# Nanobody side chains against a helix, a loop and a strand on a bacterial dehydratase

The target is a putative pterin-4-alpha-carbinolamine dehydratase from Bacteria; the chain here may be one domain of it. The binder is a nanobody, numbered sequentially along the chain shown.

Target sequence: MTLRLLQTDEIAARLEALHGWSFRDDSLYREFAFPDFAHAFGFISAVAVIAESLGHHPNWSNVYNRVTVRLTTHDVGGVTELDFDLAQRISVLDIKGGVYG

Starting binder: EVQLLESGGGLVQAGDSLRLSCAASGRTFGLFAMGWFRQAPGKEREFVAAINQVIGRTYYADSVKGRFTISRDNAKNTVYLQMNSLKPEDTAIYYCAARPLGGAEYLSNEEYYDYWGQGTQVTVSS

The chemical problem is a mixed surface. One target helix offers small or greasy residues (Ala12, Ala13, Leu15) beside Thr8 and the acidic Glu16. A loop follows with His19, Gly20 and Trp21, then a strand with Phe23 and the basic Arg24. A binder has to bury the greasy part while answering charges of both signs at its edges.

In the starting model, the binder's Leu31 sits on the target's Thr8 and Phe23, Val54 and Ile55 cover Ala12 and Ala13, and Asn52, Arg57 and Tyr59 all address Glu16. The CDR3 loop, residues 100 to 106, runs along Leu15 to Arg24, partly through backbone hydrogen bonds.

Everything below is computed, not measured: the structures are models, and each verdict comes from a prediction of the interface, not from a binding assay. Each variant is compared with the incumbent, the best design up to that point.

## Asn52Tyr + Ala104Phe

The Asn52Tyr + Ala104Phe double change is predicted to compromise affinity for the target, so the incumbent stays. In the incumbent, Asn52 in CDR2 hydrogen-bonds to the target's Glu16, and Ala104 in CDR3 reaches the same residue backbone to backbone. The variant has no reliably modelled interface. Two small residues become large aromatics next to Glu16, and crowding is a plausible reason.

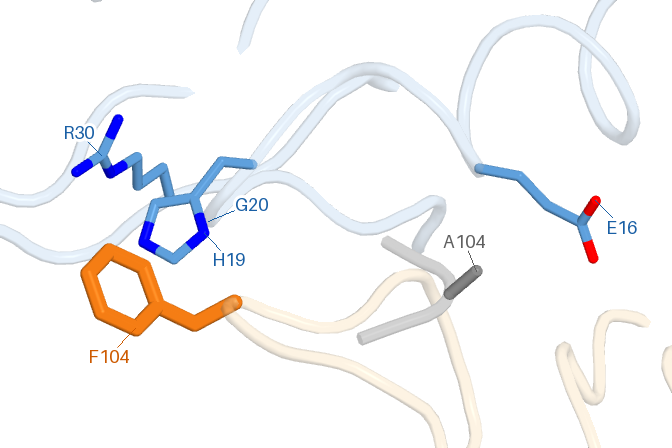
Ala104Phe laid onto the earlier design's pose, old side chain gray, new one orange, and the target's Glu16, His19, Gly20 and Arg30 blue. Only one of the repeated predictions is pictured each time, with dashes for its possible hydrogen bonds; a bond that most other predictions lack is treated as absent in the text.

## Asn52Asp + Pro100Gly

The model suggests that Asn52Asp + Pro100Gly leaves affinity for the target lower than before, and neither change is kept. Asn52 contacts the target's Glu16, while Pro100, at the start of CDR3, rests against the target's Arg24. The variant's placement is too uncertain to read new contacts from. Asp52 would put a negative charge near the negative Glu16, which probably hurts; the share due to Gly100 is unknown.

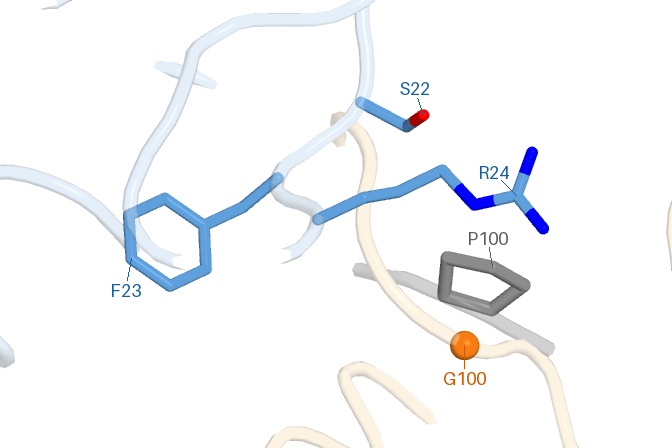
Pro100Gly laid onto the earlier design's pose, with the target's Ser22, Phe23 and Arg24.

## Phe29Leu + Pro100Glu

According to the structural model, Phe29Leu + Pro100Glu decreases binding to the target, and the incumbent is unchanged. Phe29 in CDR1 has no lasting target contact to lose; Pro100 has its packing on the target's Arg24. An acid near Arg24 looks reasonable on charge alone, yet the model can't place this variant with confidence, so the contacts don't explain the loss.

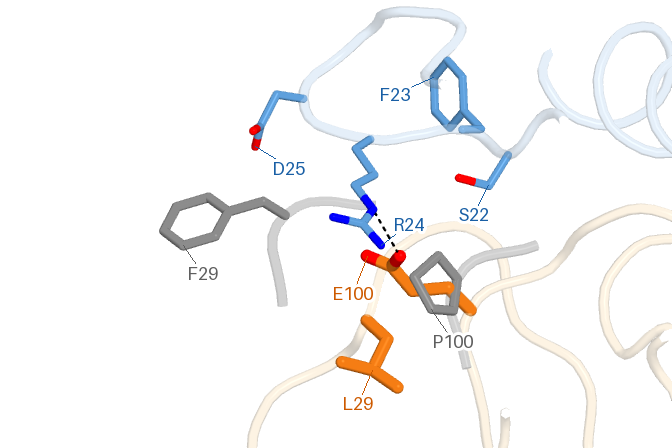
Pro100Glu and Phe29Leu, with the target's Ser22, Phe23, Arg24 and Asp25.

## Tyr59Asn + Tyr106Ser

Should Tyr59Asn + Tyr106Ser be made, recognition of the target is predicted to improve. Both changes carry forward. Tyr59 in CDR2 gives up a hydrogen bond to the target's Glu16, and Tyr106 in CDR3 gives up a hydrogen bond to His19 and packing on His19 and Gly20. Neither replacement makes a steady contact of its own. Meanwhile the binder's Ile55 shifts its packing from Ala13 to Glu16, and Arg57 now packs on Glu16 too. Perhaps two smaller side chains let these neighbours settle better, but the contact list alone doesn't account for the gain.

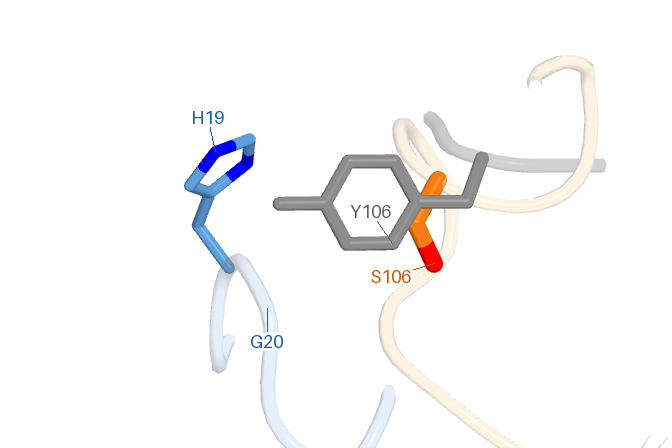
Tyr106Ser, with the target's His19 and Gly20.

## Gly102Glu + Ala104Leu

Modelling suggests that, upon Gly102Glu + Ala104Leu, the binder loses a great deal of affinity for the target; the incumbent keeps both original residues. Gly102 lies close to the target's Leu15, Trp21 and Ser22 with only slight contact, and Ala104 packs on Glu16 as well as bonding to it through the backbone. No dependable pose emerges for the variant. Both changes add bulk where the loop runs close to the target, so a clash is the likely cause.

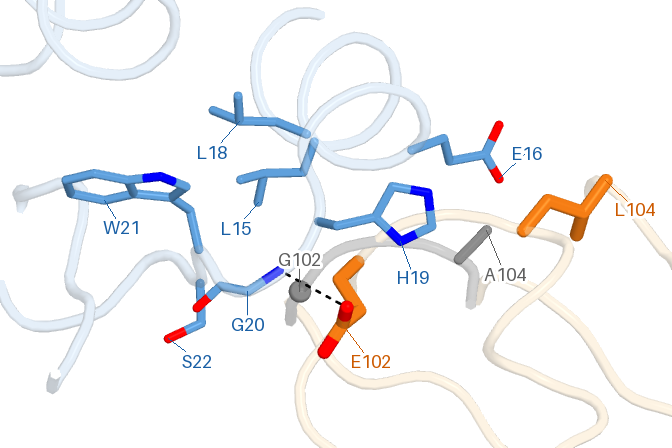
Gly102Glu and Ala104Leu, with the target's Leu15, Glu16, Leu18, His19, Gly20, Trp21 and Ser22.

## Asn52Phe + Glu105Gln

The Asn52Phe + Glu105Gln variant is predicted to compromise affinity severely, and it is dropped. Asn52 hydrogen-bonds to the target's Glu16; Glu105 in CDR3 does the same with His19. The new interface is not resolved with any certainty. Phe52 can't form a side-chain hydrogen bond, and Gln105 lacks the charge of Glu, so both polar links are probably weakened.

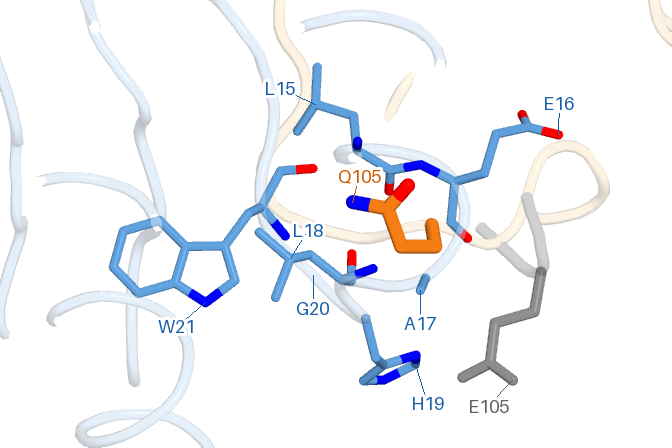
Glu105Gln laid onto the earlier design's pose, with the target's Leu15 to Trp21.

## Pro100Ala + Gly102Trp

The model suggests that Pro100Ala + Gly102Trp leaves affinity for the target far lower than before. The incumbent therefore retains Pro100, which packs on the target's Arg24, and Gly102, which skims Leu15, Trp21 and Ser22. The variant gets no trustworthy pose. Swapping the smallest residue for the largest at 102 likely forces the loop off the surface, though the loss of Pro100 may add to it.

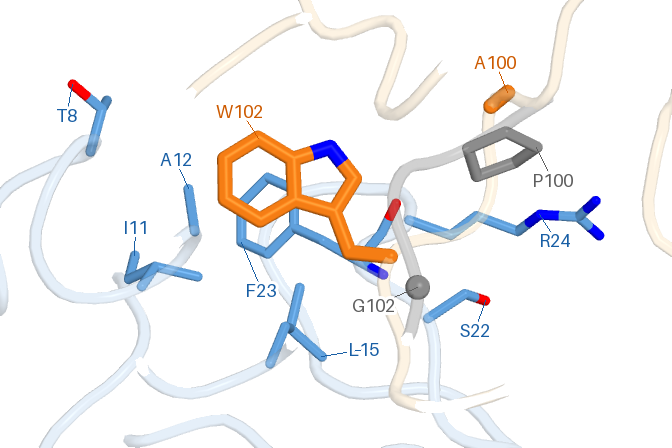
Gly102Trp and Pro100Ala laid onto the earlier design's pose, with the target's Thr8, Ile11, Ala12, Leu15, Ser22, Phe23 and Arg24.

## Leu31His + Gly102Thr

According to the structural model, Leu31His + Gly102Thr sharply decreases binding to the target, and the incumbent stands. Leu31 in CDR1 now packs on the target's Thr8, Ile11 and Phe23, a largely greasy patch. The variant's contacts can't be read with confidence. His is more polar than Leu and suits such a patch less well, while Thr102 again adds bulk at the tight glycine.

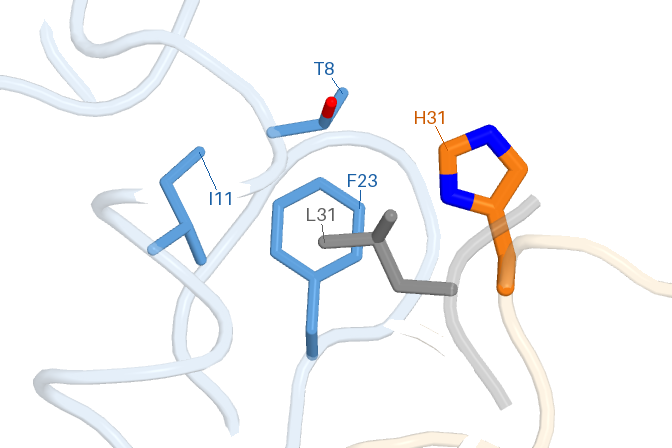
Leu31His laid onto the earlier design's pose, with the target's Thr8, Ile11 and Phe23.

## Gly103Ser + Asp114Glu

Should Gly103Ser + Asp114Glu be made, recognition of the target is predicted to improve greatly. Both changes join the incumbent. Gly103 in CDR3 has a backbone hydrogen bond with the target's Trp21; Ser103 loses it from the list and makes only light contact across Leu15 to Trp21. Asp114, late in CDR3, has a salt bridge with Arg24, and Glu114 keeps it. Ser is small enough to be tolerated here, and the charge pairing survives, but nothing in the contacts explains so large a gain.

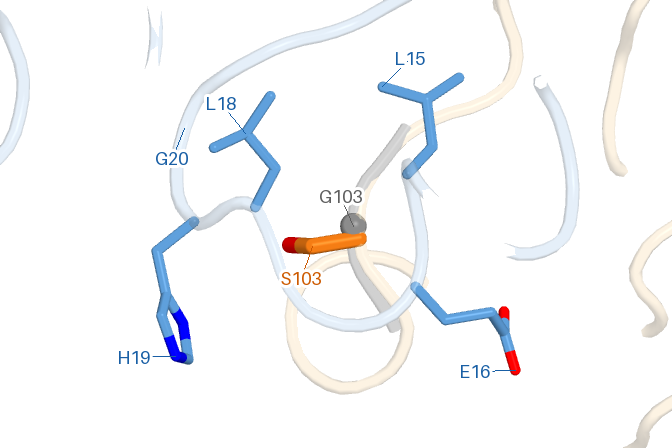
Gly103Ser, with the target's Leu15, Glu16, Leu18, His19 and Gly20.

## Leu101Ala + Ser103Arg

Modelling suggests that, upon Leu101Ala + Ser103Arg, the binder loses much of its affinity for the target, so Leu101 and Ser103 remain. Leu101 in CDR3 packs on the target's Ala12 and Leu15 and shares a backbone hydrogen bond with Phe23. The variant has no convincing pose. Ala101 offers far less greasy surface, and Arg103 is long and charged where Ser fits closely; either could be responsible.

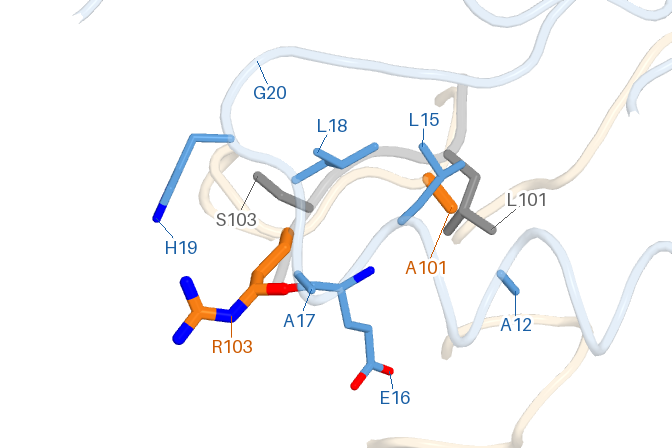
Ser103Arg and Leu101Ala, with the target's Ala12, Leu15, Glu16, Ala17, Leu18, His19 and Gly20.

## Pro100Glu + Leu101Ile

The Pro100Glu + Leu101Ile pair is predicted to compromise affinity for the target by a wide margin, and the incumbent holds. This time the pose is readable. Glu100 packs on the target's Phe23 and Arg24 and forms a salt bridge with Arg24. Ile101 keeps Leu101's contacts and adds packing on Phe23. However, Glu114 loses its own salt bridge with Arg24, and Leu31 loses Ile11. The new acid may simply compete with Glu114 for one arginine, a trade with no net gain.

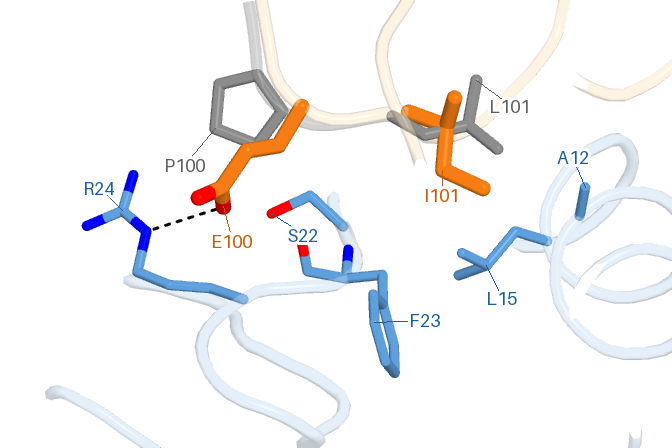
Leu101Ile and Pro100Glu, with the target's Ala12, Leu15, Ser22, Phe23 and Arg24.

## Asn52His + Leu101Arg

The model suggests that Asn52His + Leu101Arg leaves affinity for the target much lower than before; neither change is kept. Asn52 has its hydrogen bond to the target's Glu16, and Leu101 its greasy seat on Ala12 and Leu15. The variant can't be placed reliably. A charged Arg101 is a poor match for that seat, which probably matters more than any appeal of His52 near an acid.

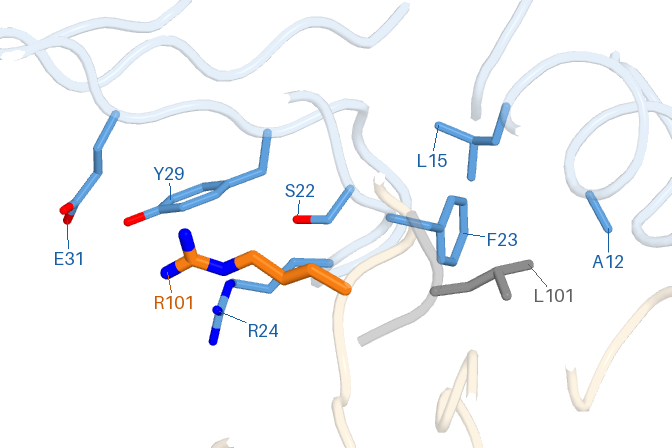
Leu101Arg laid onto the earlier design's pose, with the target's Ala12, Leu15, Ser22, Phe23, Arg24, Tyr29 and Glu31.

## Ile55Trp + Pro100Gln

According to the structural model, Ile55Trp + Pro100Gln strongly decreases binding to the target, leaving the incumbent as it is. Ile55 in CDR2 packs on the target's Glu16, and Pro100 now only grazes Ser22, Phe23 and Arg24. The variant's interface is left undefined. Trp is much larger than Ile and may not fit against the helix.

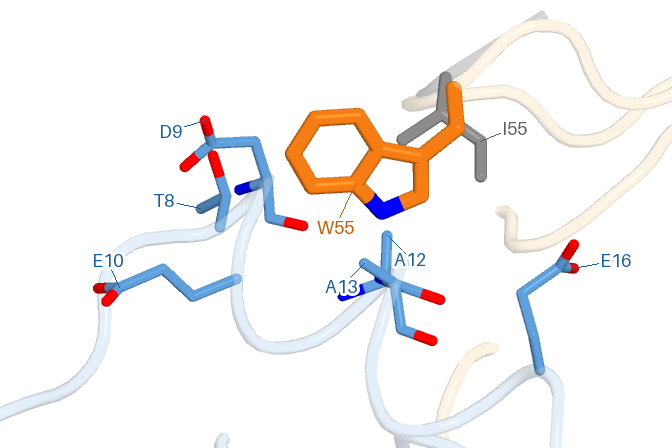
Ile55Trp laid onto the earlier design's pose, with the target's Thr8, Asp9, Glu10, Ala12, Ala13 and Glu16.

## Gly102Phe + Tyr112Ile

Should Gly102Phe + Tyr112Ile be made, recognition of the target is predicted to deteriorate badly, and the incumbent stays. Gly102 lies lightly along the target's Leu15, Glu16, Trp21 and Ser22; Tyr112, late in CDR3, only brushes Gly20. No firm pose results. Phe102 brings a bulky ring to a place that has little room, the likelier source of trouble.

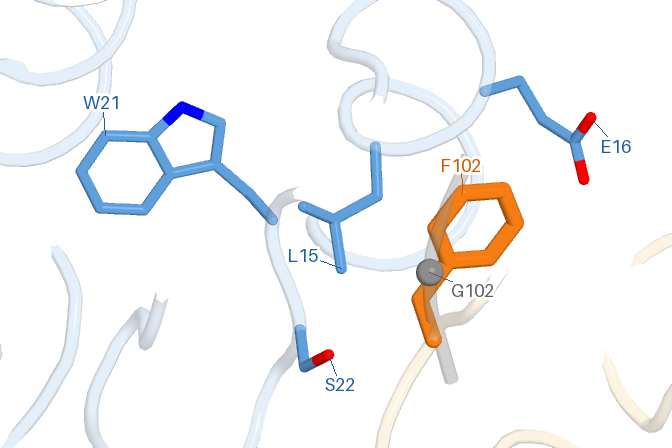
Gly102Phe, with the target's Leu15, Glu16, Trp21 and Ser22.

## Val54Gly + Ala104Ser

Modelling suggests that, upon Val54Gly + Ala104Ser, the binder loses affinity for the target heavily, so both changes are discarded. Ser104 keeps a backbone hydrogen bond to the target's Glu16 and adds another hydrogen bond to it. But Gly54 no longer packs on Ala12 and only grazes Asp9, Leu31 lets go of Ile11 and Phe23, and Asn52 loses Glu16. The lost greasy packing probably outweighs the extra polar contact.

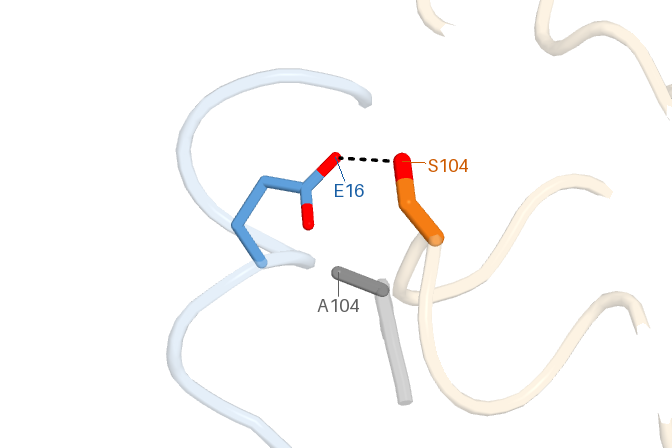
Ala104Ser, with the target's Glu16.

## Phe29Tyr + Leu31Ile

The Phe29Tyr + Leu31Ile variant is predicted to compromise affinity greatly, and the incumbent is retained. Ile31 still packs on the target's Thr8 and Phe23 but not on Ile11. Val54 picks up Thr8, while Asn52 loses its hydrogen bond to Glu16 and Ala104 its packing there. Leu and Ile are equally greasy, so the difference in shape may be what counts.

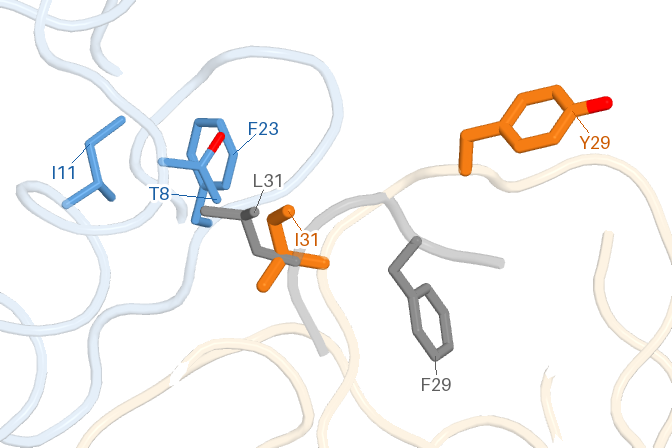
Leu31Ile and Phe29Tyr, with the target's Thr8, Ile11 and Phe23.

## Ser103Pro + Glu105Lys

The model suggests that Ser103Pro + Glu105Lys leaves affinity for the target far below the incumbent's, which goes forward intact. Ser103 touches the target lightly from Leu15 to Trp21, and Glu105 both packs on and hydrogen-bonds to His19. The variant's pose is unreliable. Pro103 stiffens the loop and Lys105 reverses a charge, and either could disturb the fit.

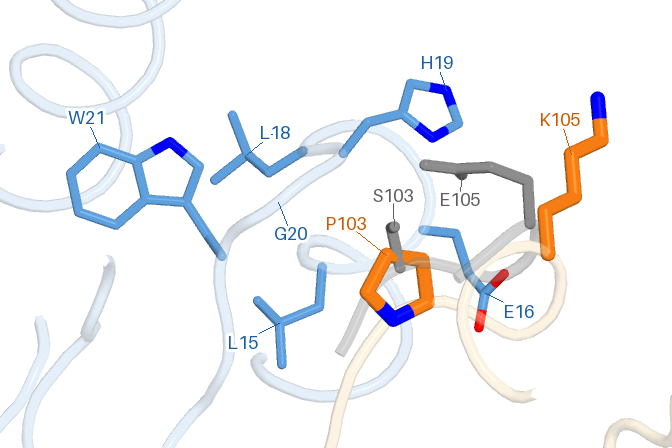
Ser103Pro and Glu105Lys, with the target's Leu15, Glu16, Leu18, His19, Gly20 and Trp21.

## Leu31Trp + Arg57Asn

According to the structural model, Leu31Trp + Arg57Asn greatly decreases binding to the target, and the incumbent remains. Leu31 covers the target's Thr8, Ile11 and Phe23; Arg57 in CDR2 has a salt bridge with Glu16. No solid pose is available for the variant. Asn57 is uncharged and can't replace that salt bridge, while Trp31 may be too big for its patch.

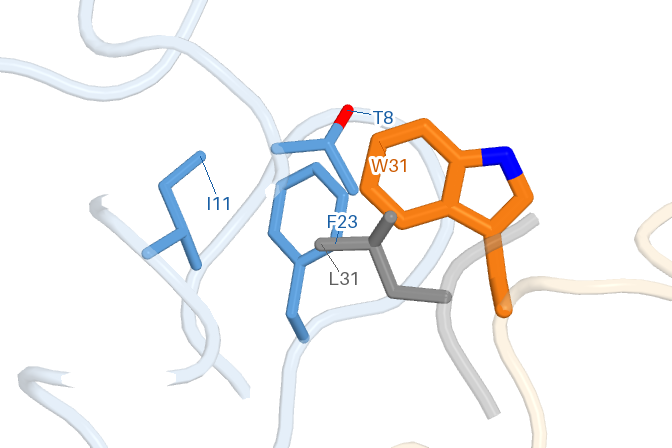
Leu31Trp, with the target's Thr8, Ile11 and Phe23.

## Leu31His + Val54Thr

Should Leu31His + Val54Thr be made, recognition of the target is predicted to deteriorate markedly, and the incumbent is kept. Leu31 and Val54 together cover the target's Thr8, Ile11, Ala12 and Phe23. The variant's contacts are not defined well enough to compare. Both replacements are more polar, which likely weakens the greasy side of the interface.

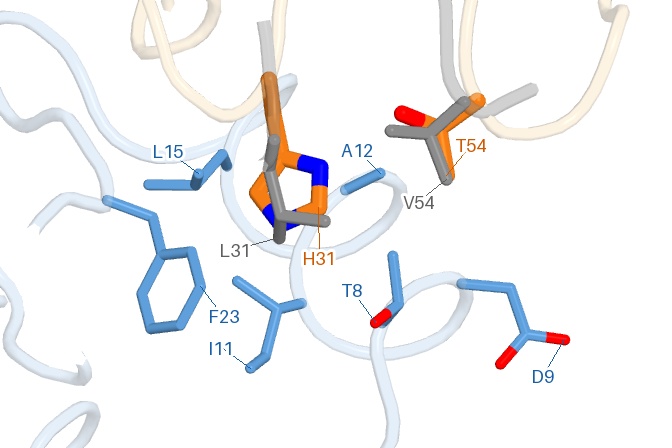
Leu31His and Val54Thr, with the target's Thr8, Asp9, Ile11, Ala12, Leu15 and Phe23.

## The best design overall

The best predicted design is the starting nanobody with Tyr59Asn, Tyr106Ser, Gly103Ser and Asp114Glu. It is expected to bind far better than the start, with only moderate confidence in its modelled interface.

Final binder: EVQLLESGGGLVQAGDSLRLSCAASGRTFGLFAMGWFRQAPGKEREFVAAINQVIGRTNYADSVKGRFTISRDNAKNTVYLQMNSLKPEDTAIYYCAARPLGSAESLSNEEYYEYWGQGTQVTVSS

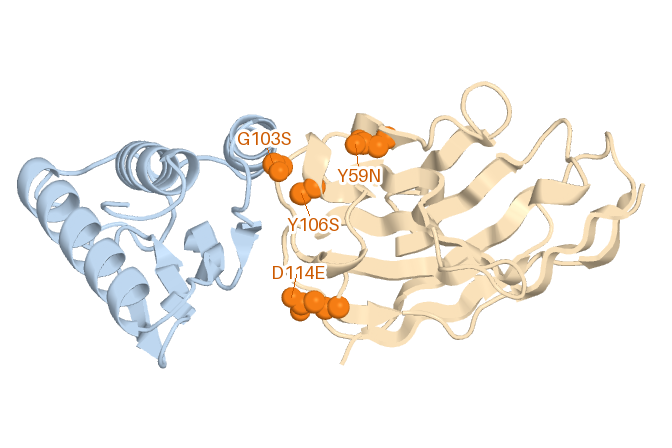
The whole final complex, target pale blue and binder pale orange, with the side chains that differ from the start as orange spheres.

## What this target wants from a binder

Every variant carries two changes, so these lessons are what the predictions favor, not proof about single residues.

On the greasy side, they favor Leu at 31 and 101 and Val at 54, set against the target's Thr8, Ile11, Ala12, Leu15 and Phe23. Polar, charged, shrunken or oversized replacements there all come out worse, and even Ile does at 31 and 101, each time with a partner change. Ile55 also looks worth keeping, on a single paired test.

Around the target's Glu16, keep Asn52 and Arg57: one small and polar, the other positive. Tyr, Asp, Phe and His all fail to improve on Asn52. Glu105 suits His19 better than Gln or Lys does, and an acid at 114 pairs with Arg24. A second acid at 100 brings no benefit, and no replacement for Pro100 does better.

In CDR3, leave 102 as Gly, since every side chain put there coincides with a large predicted loss. Keep Ala104, where even the small Ser comes out worse in company with Val54Gly. Ser at 103 arrives with a large gain, whereas Arg and Pro don't suit it. Finally, don't assume that more contacts mean a better binder: the predictions favor trading Tyr59 and Tyr106 for smaller residues, despite the hydrogen bonds they give up.